The target is a carboxypeptidase regulatory-like domain-containing protein from a Flavobacteriales bacterium.

Target sequence: MHRPRSYMYAFLVMLSCITVLSGCYKEKPTKAAITVVDVNNKPVADATVRLYCNTTNCIVDVTEQTGSDGTANFDFKNNTEYMLFIEAYKGALKSSPNNYISLQERKTGSLTVMIK

Starting nanobody, numbered sequentially along the chain: QVQLVETGGGLVQAGGSLRLSCAASGNISSIRDMGWFRQAPGKQRELVAAILRKGNTLYADSVKGRFTISRDNTKGSVYLQMNSLKPEDTAVYYCAAFVRTGYGFEADYWGRGTQVTVSS

This is the structural model for those sequences.
Amino acid sequence: MHRPRSYMYAFLVMLSCITVLSGCYKEKPTKAAITVVDVNNKPVADATVRLYCNTTNCIVDVTEQTGSDGTANFDFKNNTEYMLFIEAYKGALKSSPNNYISLQERKTGSLTVMIK
Amino acid sequence: QVQLVETGGGLVQAGGSLRLSCAASGNISSIRDMGWFRQAPGKQRELVAAILRKGNTLYADSVKGRFTISRDNTKGSVYLQMNSLKPEDTAVYYCAAFVRTGYGFEADYWGRGTQVTVSS
């Protein structure tokens, strides 16, 4: 009787698809993408970018390096809002003080900062 | 499309207090963040404090613990309570509004500013 085995394979395939779909439906975290440029508006690789706050309801202090495209990417692993100061630097070159980014939950916030 | 008007500046002795107010008009439902910036003579404009629609706040280190930002979303207003004022707080204070994810110096809308002078 091949029909019962056919249903069993279809059921197992559906179970596998459910498992794969569960992985595909991962909740998007809050992210930031900070691009660092020089005074000529050219991307700066290997620059350090620090995002931080220091209020009682926000204790973020994270650091990433820019890649070859001049971008540092931050994944906060949760999907809450953030309002964070930005420091960007490479050697003696630094961004202006008190730059910040406002991040909405479940979205990627992007900002370009210049170091000089 | 958004207009910002600051009030509450003036002259005060060191150790004193001032409360700045900023009223937004126009398309206020589009505003995500509001904040206060200041600029002293010969210095770059700097962020003082910022606040999200949901009330999250950010303060410059130099004012943390002395200044409090607050927001009335129904009025489209933002306030800055400034306590324990120092001569170093002397500056023109600007209200700012952001309709995009924020850029520190690049607010979408600015007020004309209000002078705060702290005498020793």

All structures and outcomes here reflect how a computer model sees the interface, and none comes from a lab measurement.

## Variant 1: position 98

Problem: The starting nanobody is the first parent, and it has no reliable pose from which to read contacts. What does Phe98Glu do in CDR3?

Solution: Predicted affinity falls, and the pose stays uncertain. Trading an aromatic ring for a negative charge may remove useful hydrophobic surface, but no contacts confirm this.

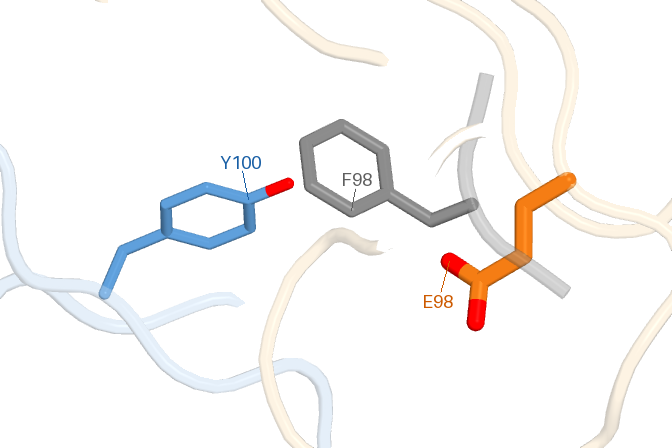
Phe98Glu near target Tyr100, with the old side chain in gray, the new one in orange and target residues in blue. Here and below, any dashes link polar atoms that lie close in one sampled model; the text counts only contacts that most of the models share.

## Variant 2: position 59

Problem: Binder Tyr59, in CDR2, also has no known partners. How does the smaller, acidic side chain of Tyr59Asp fare?

Solution: Predicted affinity holds about level. With neither design reliably placed, this says little about the position.

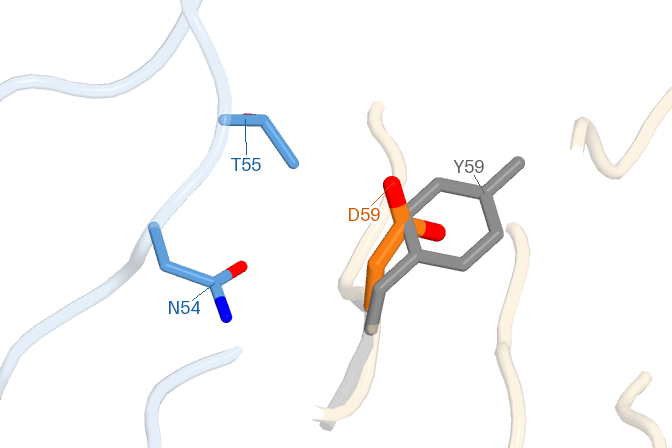
Tyr59Asp with target Asn54 and Thr55.

## Variant 3: position 58

Problem: Leu58Ile moves a side-chain branch closer to the backbone in CDR2 of the still unplaced parent. Does the shape matter?

Solution: There is no appreciable change in predicted affinity. The pose remains unresolved, and the starting design is still the parent.

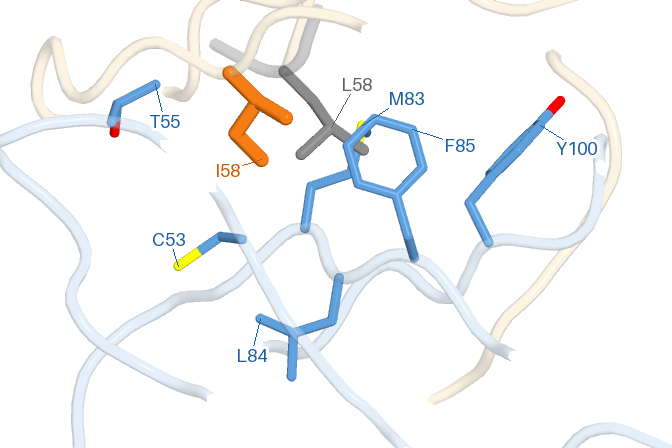
Leu58Ile with target Cys53, Thr55, Met83, Leu84, Phe85 and Tyr100.

## Variant 4: position 98

Problem: Phe98Trp enlarges the ring of a CDR3 residue whose contacts are unknown. What follows?

Solution: Predicted affinity rises, and this variant becomes the parent. A defined pose emerges, with Trp98 resting against Met83 and Tyr100 on the target's strands. The broad indole probably covers these largely nonpolar side chains better than phenylalanine, whereas glutamate would suit them poorly.

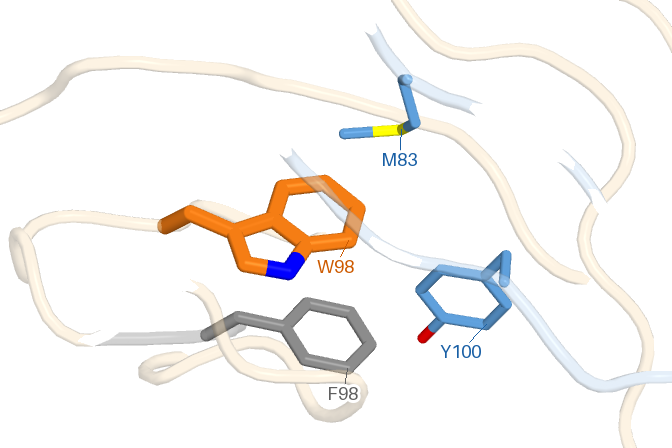
Phe98Trp with target Met83 and Tyr100.

## Variant 5: positions 103 and 105

Problem: In CDR3, Tyr103 grazes target Ser102, while Phe105 lies against target Leu111 and makes a backbone hydrogen bond to target Tyr100. What happens with Tyr103Val/Phe105Asn?

Solution: Predicted affinity is essentially unchanged, so the parent stays. Val103 has no persistent partner, and Asn105 only brushes target Tyr100. Binder Tyr59 gains a hydrogen bond to target Asn54, while binder Lys54 and Thr57 lose theirs to target Glu81 and Asn57. Neither ring seems essential.

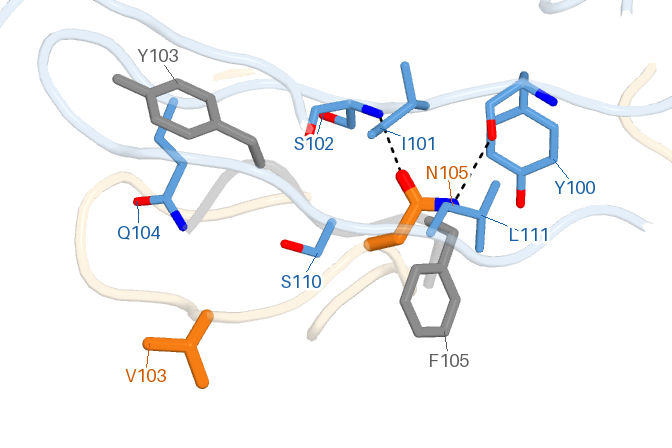
Tyr103Val/Phe105Asn, with the old binder laid onto the new pose, near target Tyr100, Ser102 and Leu111.

## Variant 6: positions 54 and 58

Problem: In CDR2, Lys54 forms a salt bridge with target Glu105 and touches target Glu81, including through a backbone hydrogen bond. Leu58 nestles against target Cys53, Met83 and Phe85. How does Lys54Phe/Leu58Trp compare?

Solution: Predicted affinity falls sharply, and the model can no longer place the binder reliably. Phenylalanine cannot pair with an acid, and tryptophan may be too large for the leucine's site. Either could be responsible.

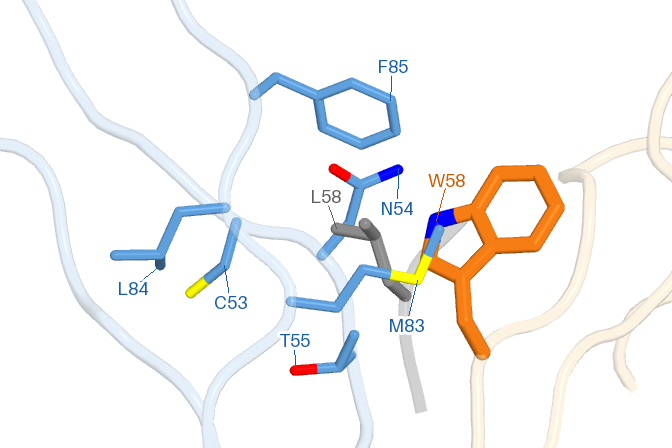
Leu58Trp with target Cys53, Met83, Phe85 and their neighbors.

## Variant 7: position 33

Problem: Asp33, in CDR1, touches target Met83 and hydrogen-bonds to target Ser102, but sits near the negative charge of target Glu81. What is the net effect of Asp33Trp?

Solution: The result is a rise in predicted affinity and a new parent. Trp33 lies against target Tyr82 and Met83, which binder Leu52 lets go. Binder Arg32 trades a hydrogen bond to target Ser102 for a salt bridge with Glu81. Binder Thr101 now touches that serine, and binder Gly102 pairs with it backbone to backbone. Relief of charge repulsion is a likely reason, perhaps helped by the added nonpolar surface.

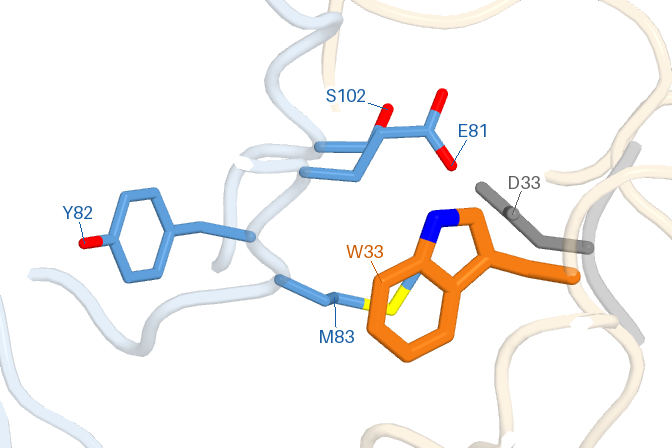
Asp33Trp with target Glu81, Tyr82, Met83 and Ser102.

## Variant 8: positions 58 and 101

Problem: Binder Leu58 contacts target Cys53, Met83 and Phe85, and Thr101 in CDR3 leans on target Ser102. Where does Leu58Ile/Thr101Phe lead?

Solution: Predicted affinity falls. Ile58 keeps the leucine's partners and adds target Leu84. Phe101 lies against target Gln104 instead of Ser102, and binder Gly102 loses its backbone pairing. That disturbance makes Phe101 the likelier cause, though the pair does not separate the two.

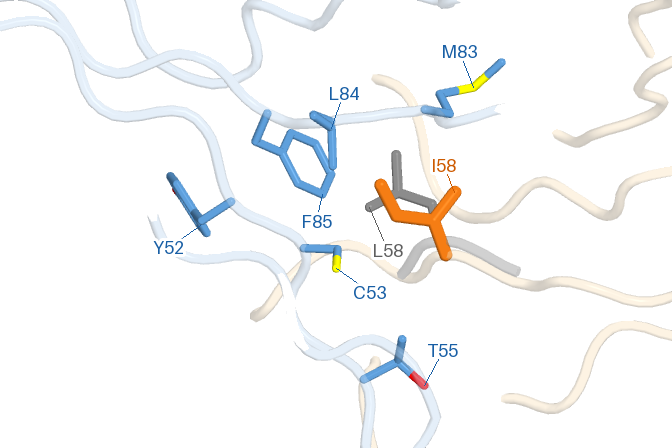
Leu58Ile with target Cys53, Met83, Leu84, Phe85 and their neighbors.

## Variant 9: position 105

Problem: Binder Phe105 now rests on target Tyr100 and makes a backbone hydrogen bond to it. What does a flexible side chain do here, in Phe105Met?

Solution: Predicted affinity rises, and Met105 is carried forward. Yet it has no lasting contact with the target, and binder Arg32 slips off target Gln104. The contacts do not explain the gain.

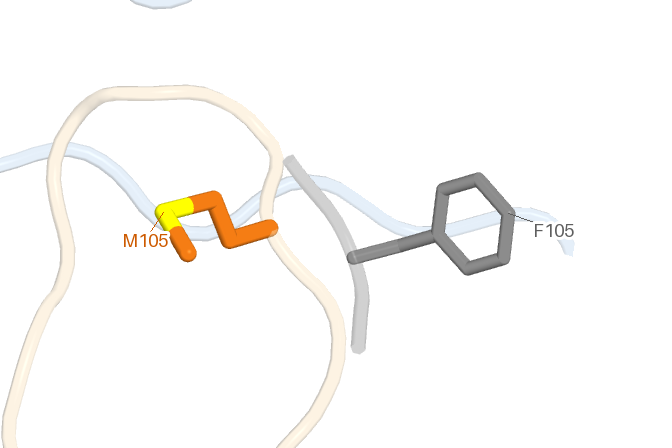
Phe105Met, with the old binder laid onto the new pose and no target residue close enough to draw.

## Variant 10: positions 32 and 104

Problem: Arg32, in CDR1, forms the salt bridge with target Glu81. Gly104, in CDR3, skims target Ile101, Ser102, Ser110 and Leu111. What comes of Arg32Phe/Gly104Ile?

Solution: A large fall in predicted affinity follows, and the pose becomes uncertain. Phenylalanine cannot keep the charge pair, and isoleucine may crowd or stiffen the loop where glycine fitted. Their shares of the loss are unknown.

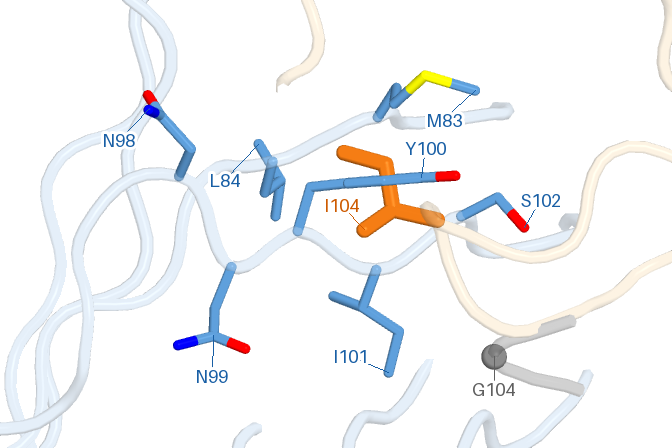
Gly104Ile, with the variant laid onto the parent's pose, near target Tyr100, Ile101 and Ser102.

## Variant 11: position 101

Problem: Binder Thr101 still sits against target Ser102. How does Thr101Phe behave alone?

Solution: On its own, it makes predicted affinity fall. The ring again goes to target Gln104, and added contact between binder Arg32 and target Glu81 does not compensate. In this parent, phenylalanine may lack room to settle where threonine sits.

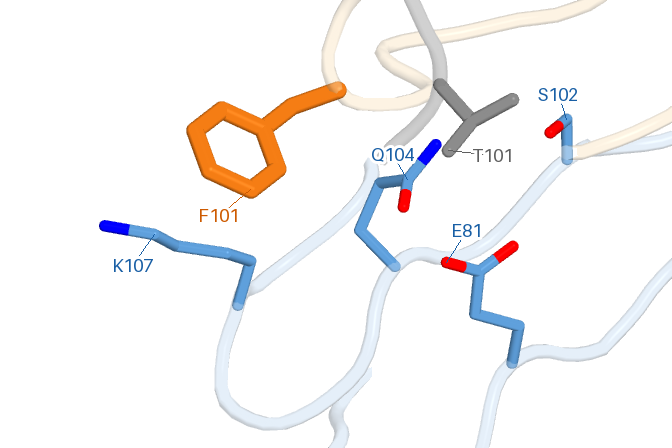
Thr101Phe with target Glu81, Ser102, Gln104 and Lys107.

## Variant 12: position 32

Problem: Arg32Tyr replaces the binder's charged partner for target Glu81 with a neutral ring bearing a hydroxyl. How does the exchange go?

Solution: Predicted affinity falls steeply. Tyr32 hydrogen-bonds to target Ser102 and Gln104, while binder Ala50 and Met105 reach target Met83 and Leu111, respectively. However, the salt bridge is gone, binder Trp33 loses a hydrogen bond to Glu81, and binder Thr101 leaves Ser102. The new contacts seem a poor substitute for engaging the acid.

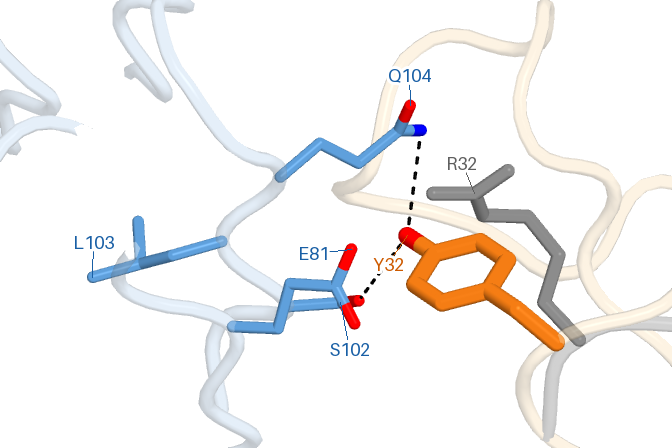
Arg32Tyr with target Glu81, Ser102, Leu103 and Gln104.

## Variant 13: position 101

Problem: Thr101Lys puts a long, positive side chain in place of the threonine touching target Ser102. What is the effect?

Solution: Here predicted affinity falls. Lys101 only grazes target Gln104, apparently giving up the serine contact without finding an acid to pair with.

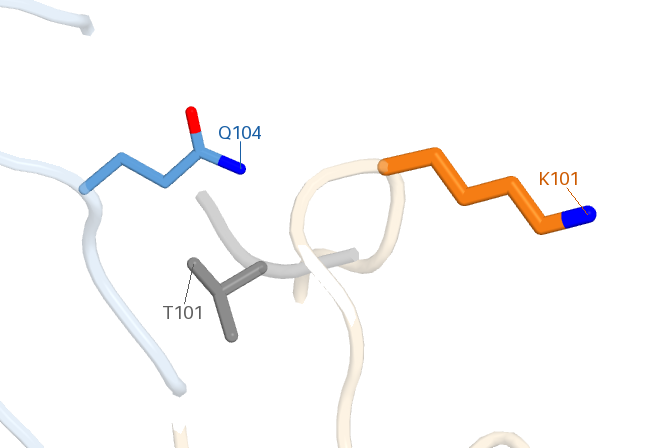
Thr101Lys, with the old binder laid onto the new pose, near target Gln104.

## Variant 14: positions 32 and 98

Problem: Binder Arg32 pairs with target Glu81, and binder Trp98 covers target Met83 and Tyr100. How do the smaller residues of Arg32His/Trp98Leu perform?

Solution: Predicted affinity falls a long way, and no dependable pose remains. Histidine is shorter than arginine and mostly uncharged, while leucine offers less surface than tryptophan. Both may contribute.

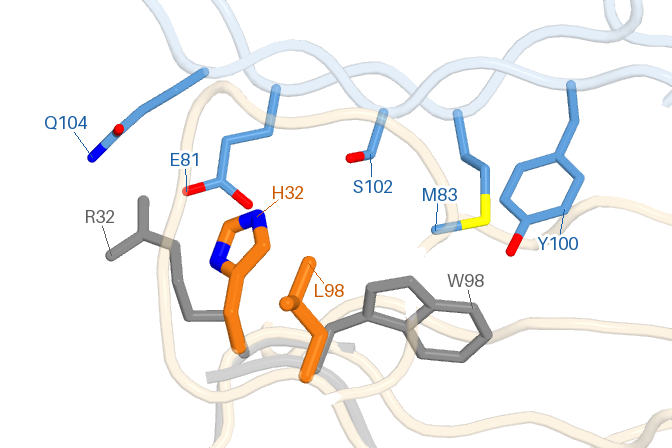
Arg32His/Trp98Leu, with the variant laid onto the parent's pose, near target Glu81, Met83 and Tyr100.

## Variant 15: position 53

Problem: Arg53, in CDR2, has no regular partner on the target. What does Arg53Gly change?

Solution: Predicted affinity stays about where it was, and the parent is kept. Gly53 is also out of contact, although binder Asn56 gains a hydrogen bond to the backbone of target Glu81, and binder Thr57 one to target Thr55. This arginine appears dispensable.

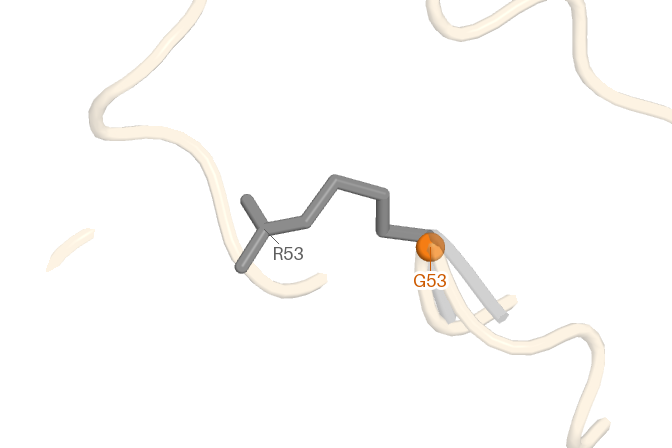
Arg53Gly, with no target residue close enough to draw.

## Variant 16: positions 33 and 101

Problem: Binder Trp33 hydrogen-bonds to target Glu81 and lies against Tyr82 and Met83, while binder Thr101 touches target Ser102. What does Trp33Ala/Thr101Phe produce?

Solution: Predicted affinity rises, making this the parent. Ala33 merely brushes target Met83, but Phe101 now spreads across target Glu81, Met83, Ser102, Leu103 and Gln104. Binder Leu52 returns to target Tyr82, and binder Met105 engages target Asn99 and Tyr100.

Thr101Phe alone was unfavorable in the same parent, so shrinking residue 33 probably opens room for the ring. Alanine also keeps negative charge away from Glu81, though it was not tried alone.

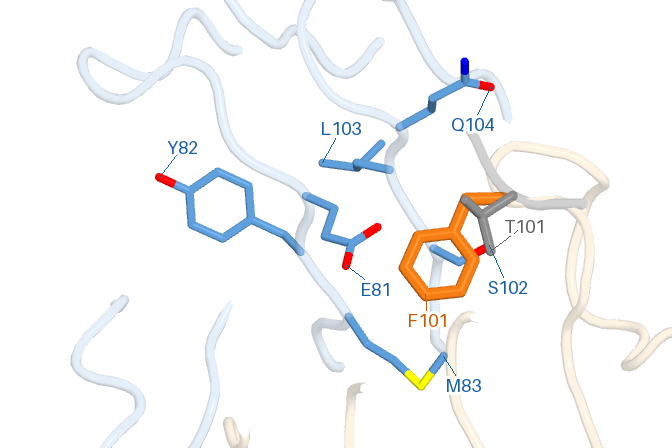
Thr101Phe with target Glu81, Tyr82, Met83, Ser102, Leu103 and Gln104.

## Variant 17: positions 32 and 108

Problem: Binder Arg32 retains its salt bridge to target Glu81, and Asp108 in CDR3 makes no consistent contact. How does Arg32Tyr/Asp108Gln fare?

Solution: The pair brings a fall in predicted affinity. Tyr32 rests against target Glu81 and Gln104, and Gln108 finds no partner. Binder Phe101 loses Glu81, and binder Leu47 loses its hydrogen bond to target Asn98, although binder Glu46 gains one. The missing salt bridge is a plausible cause.

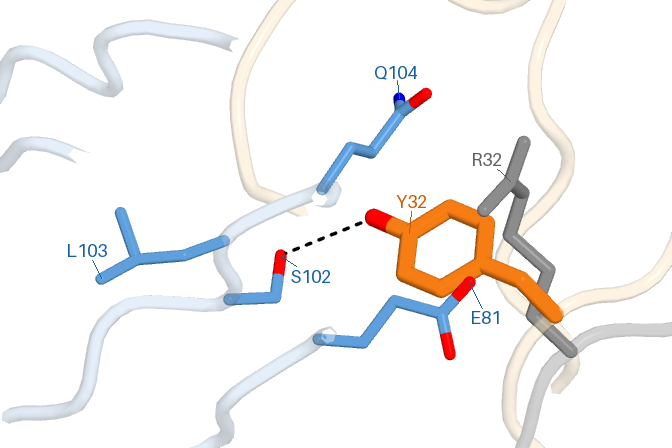
Arg32Tyr with target Glu81, Ser102, Leu103 and Gln104.

## Variant 18: position 32

Problem: In the same parent, with binder Arg32 paired to target Glu81, what does Arg32Tyr do by itself?

Solution: Predicted affinity falls heavily. Tyr32 lies against target Ser102, binder Phe101 leaves Glu81, and binder Asp61 loses its hydrogen bond to target Asn54. Binder Lys54 gains contact with Glu81 and a salt bridge to target Glu105, but these do not make up the loss, which again points to the arginine's charge pair. The contacts do not show why the fall is smaller with Gln108.

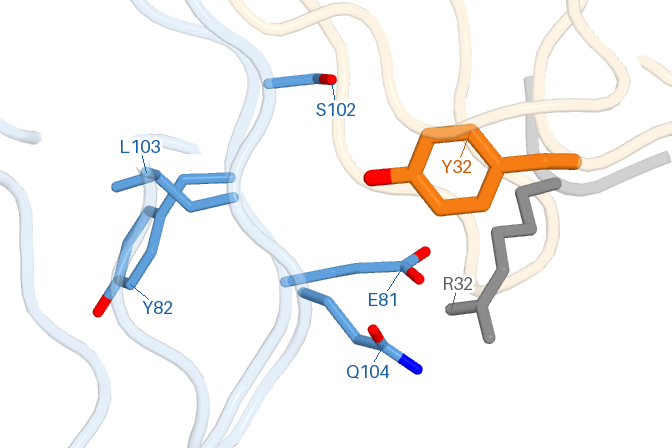
Arg32Tyr with target Glu81, Tyr82, Ser102, Leu103 and Gln104.

## The resulting design

The best design overall is variant 16, which differs from the start by Asp33Ala/Phe98Trp/Thr101Phe/Phe105Met. Its predicted affinity is far higher than the start's, and its modelled interface is moderately confident.

Final sequence: QVQLVETGGGLVQAGGSLRLSCAASGNISSIRAMGWFRQAPGKQRELVAAILRKGNTLYADSVKGRFTISRDNTKGSVYLQMNSLKPEDTAVYYCAAWVRFGYGMEADYWGRGTQVTVSS

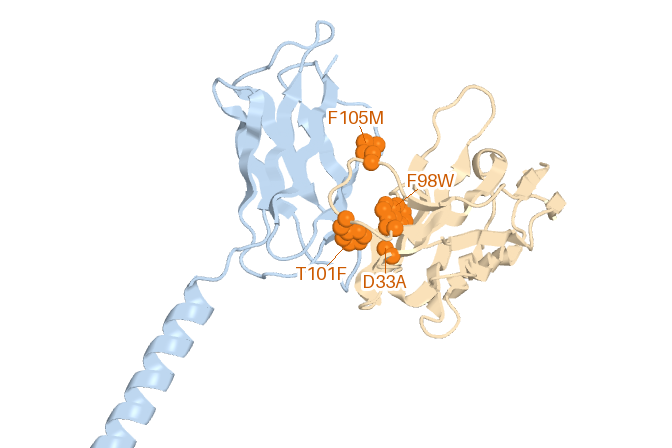
The whole final complex, with the target in pale blue, the binder in pale orange and side chains that differ from the start as orange spheres.

## What this target wants

The predictions favor nonpolar coverage of target Met83, Phe85 and Tyr100. Tryptophan at binder position 98 spans Met83 and Tyr100, while Leu58 meets Cys53, Met83 and Phe85. Framework Phe37 and Leu47 also lie against Tyr100. Methionine is preferred to phenylalanine at binder position 105, for unclear reasons, and ends up against target Asn99, Tyr100 and Leu111.

Beside this patch, target Glu81 favors a salt bridge from binder Arg32, and every variant that replaces this arginine has lower predicted affinity. Binder positions 33 and 101 are best chosen together, with a small, uncharged residue at 33 apparently making room for phenylalanine at 101.

Polar contacts complete the modelled interface. Binder Gly102 pairs with the backbone of target Ser102, and binder Thr57, Tyr59, Asp61 and Lys64 hydrogen-bond to the target loop at Asn54 and Thr55, though their individual importance is not established.

The predictions discourage acidic residues at binder positions 33 and 98, lysine at 101, and large rings at both 33 and 101. Extra bulk at 54, 58 or 104 is also suspect, but was tried only in paired mutations.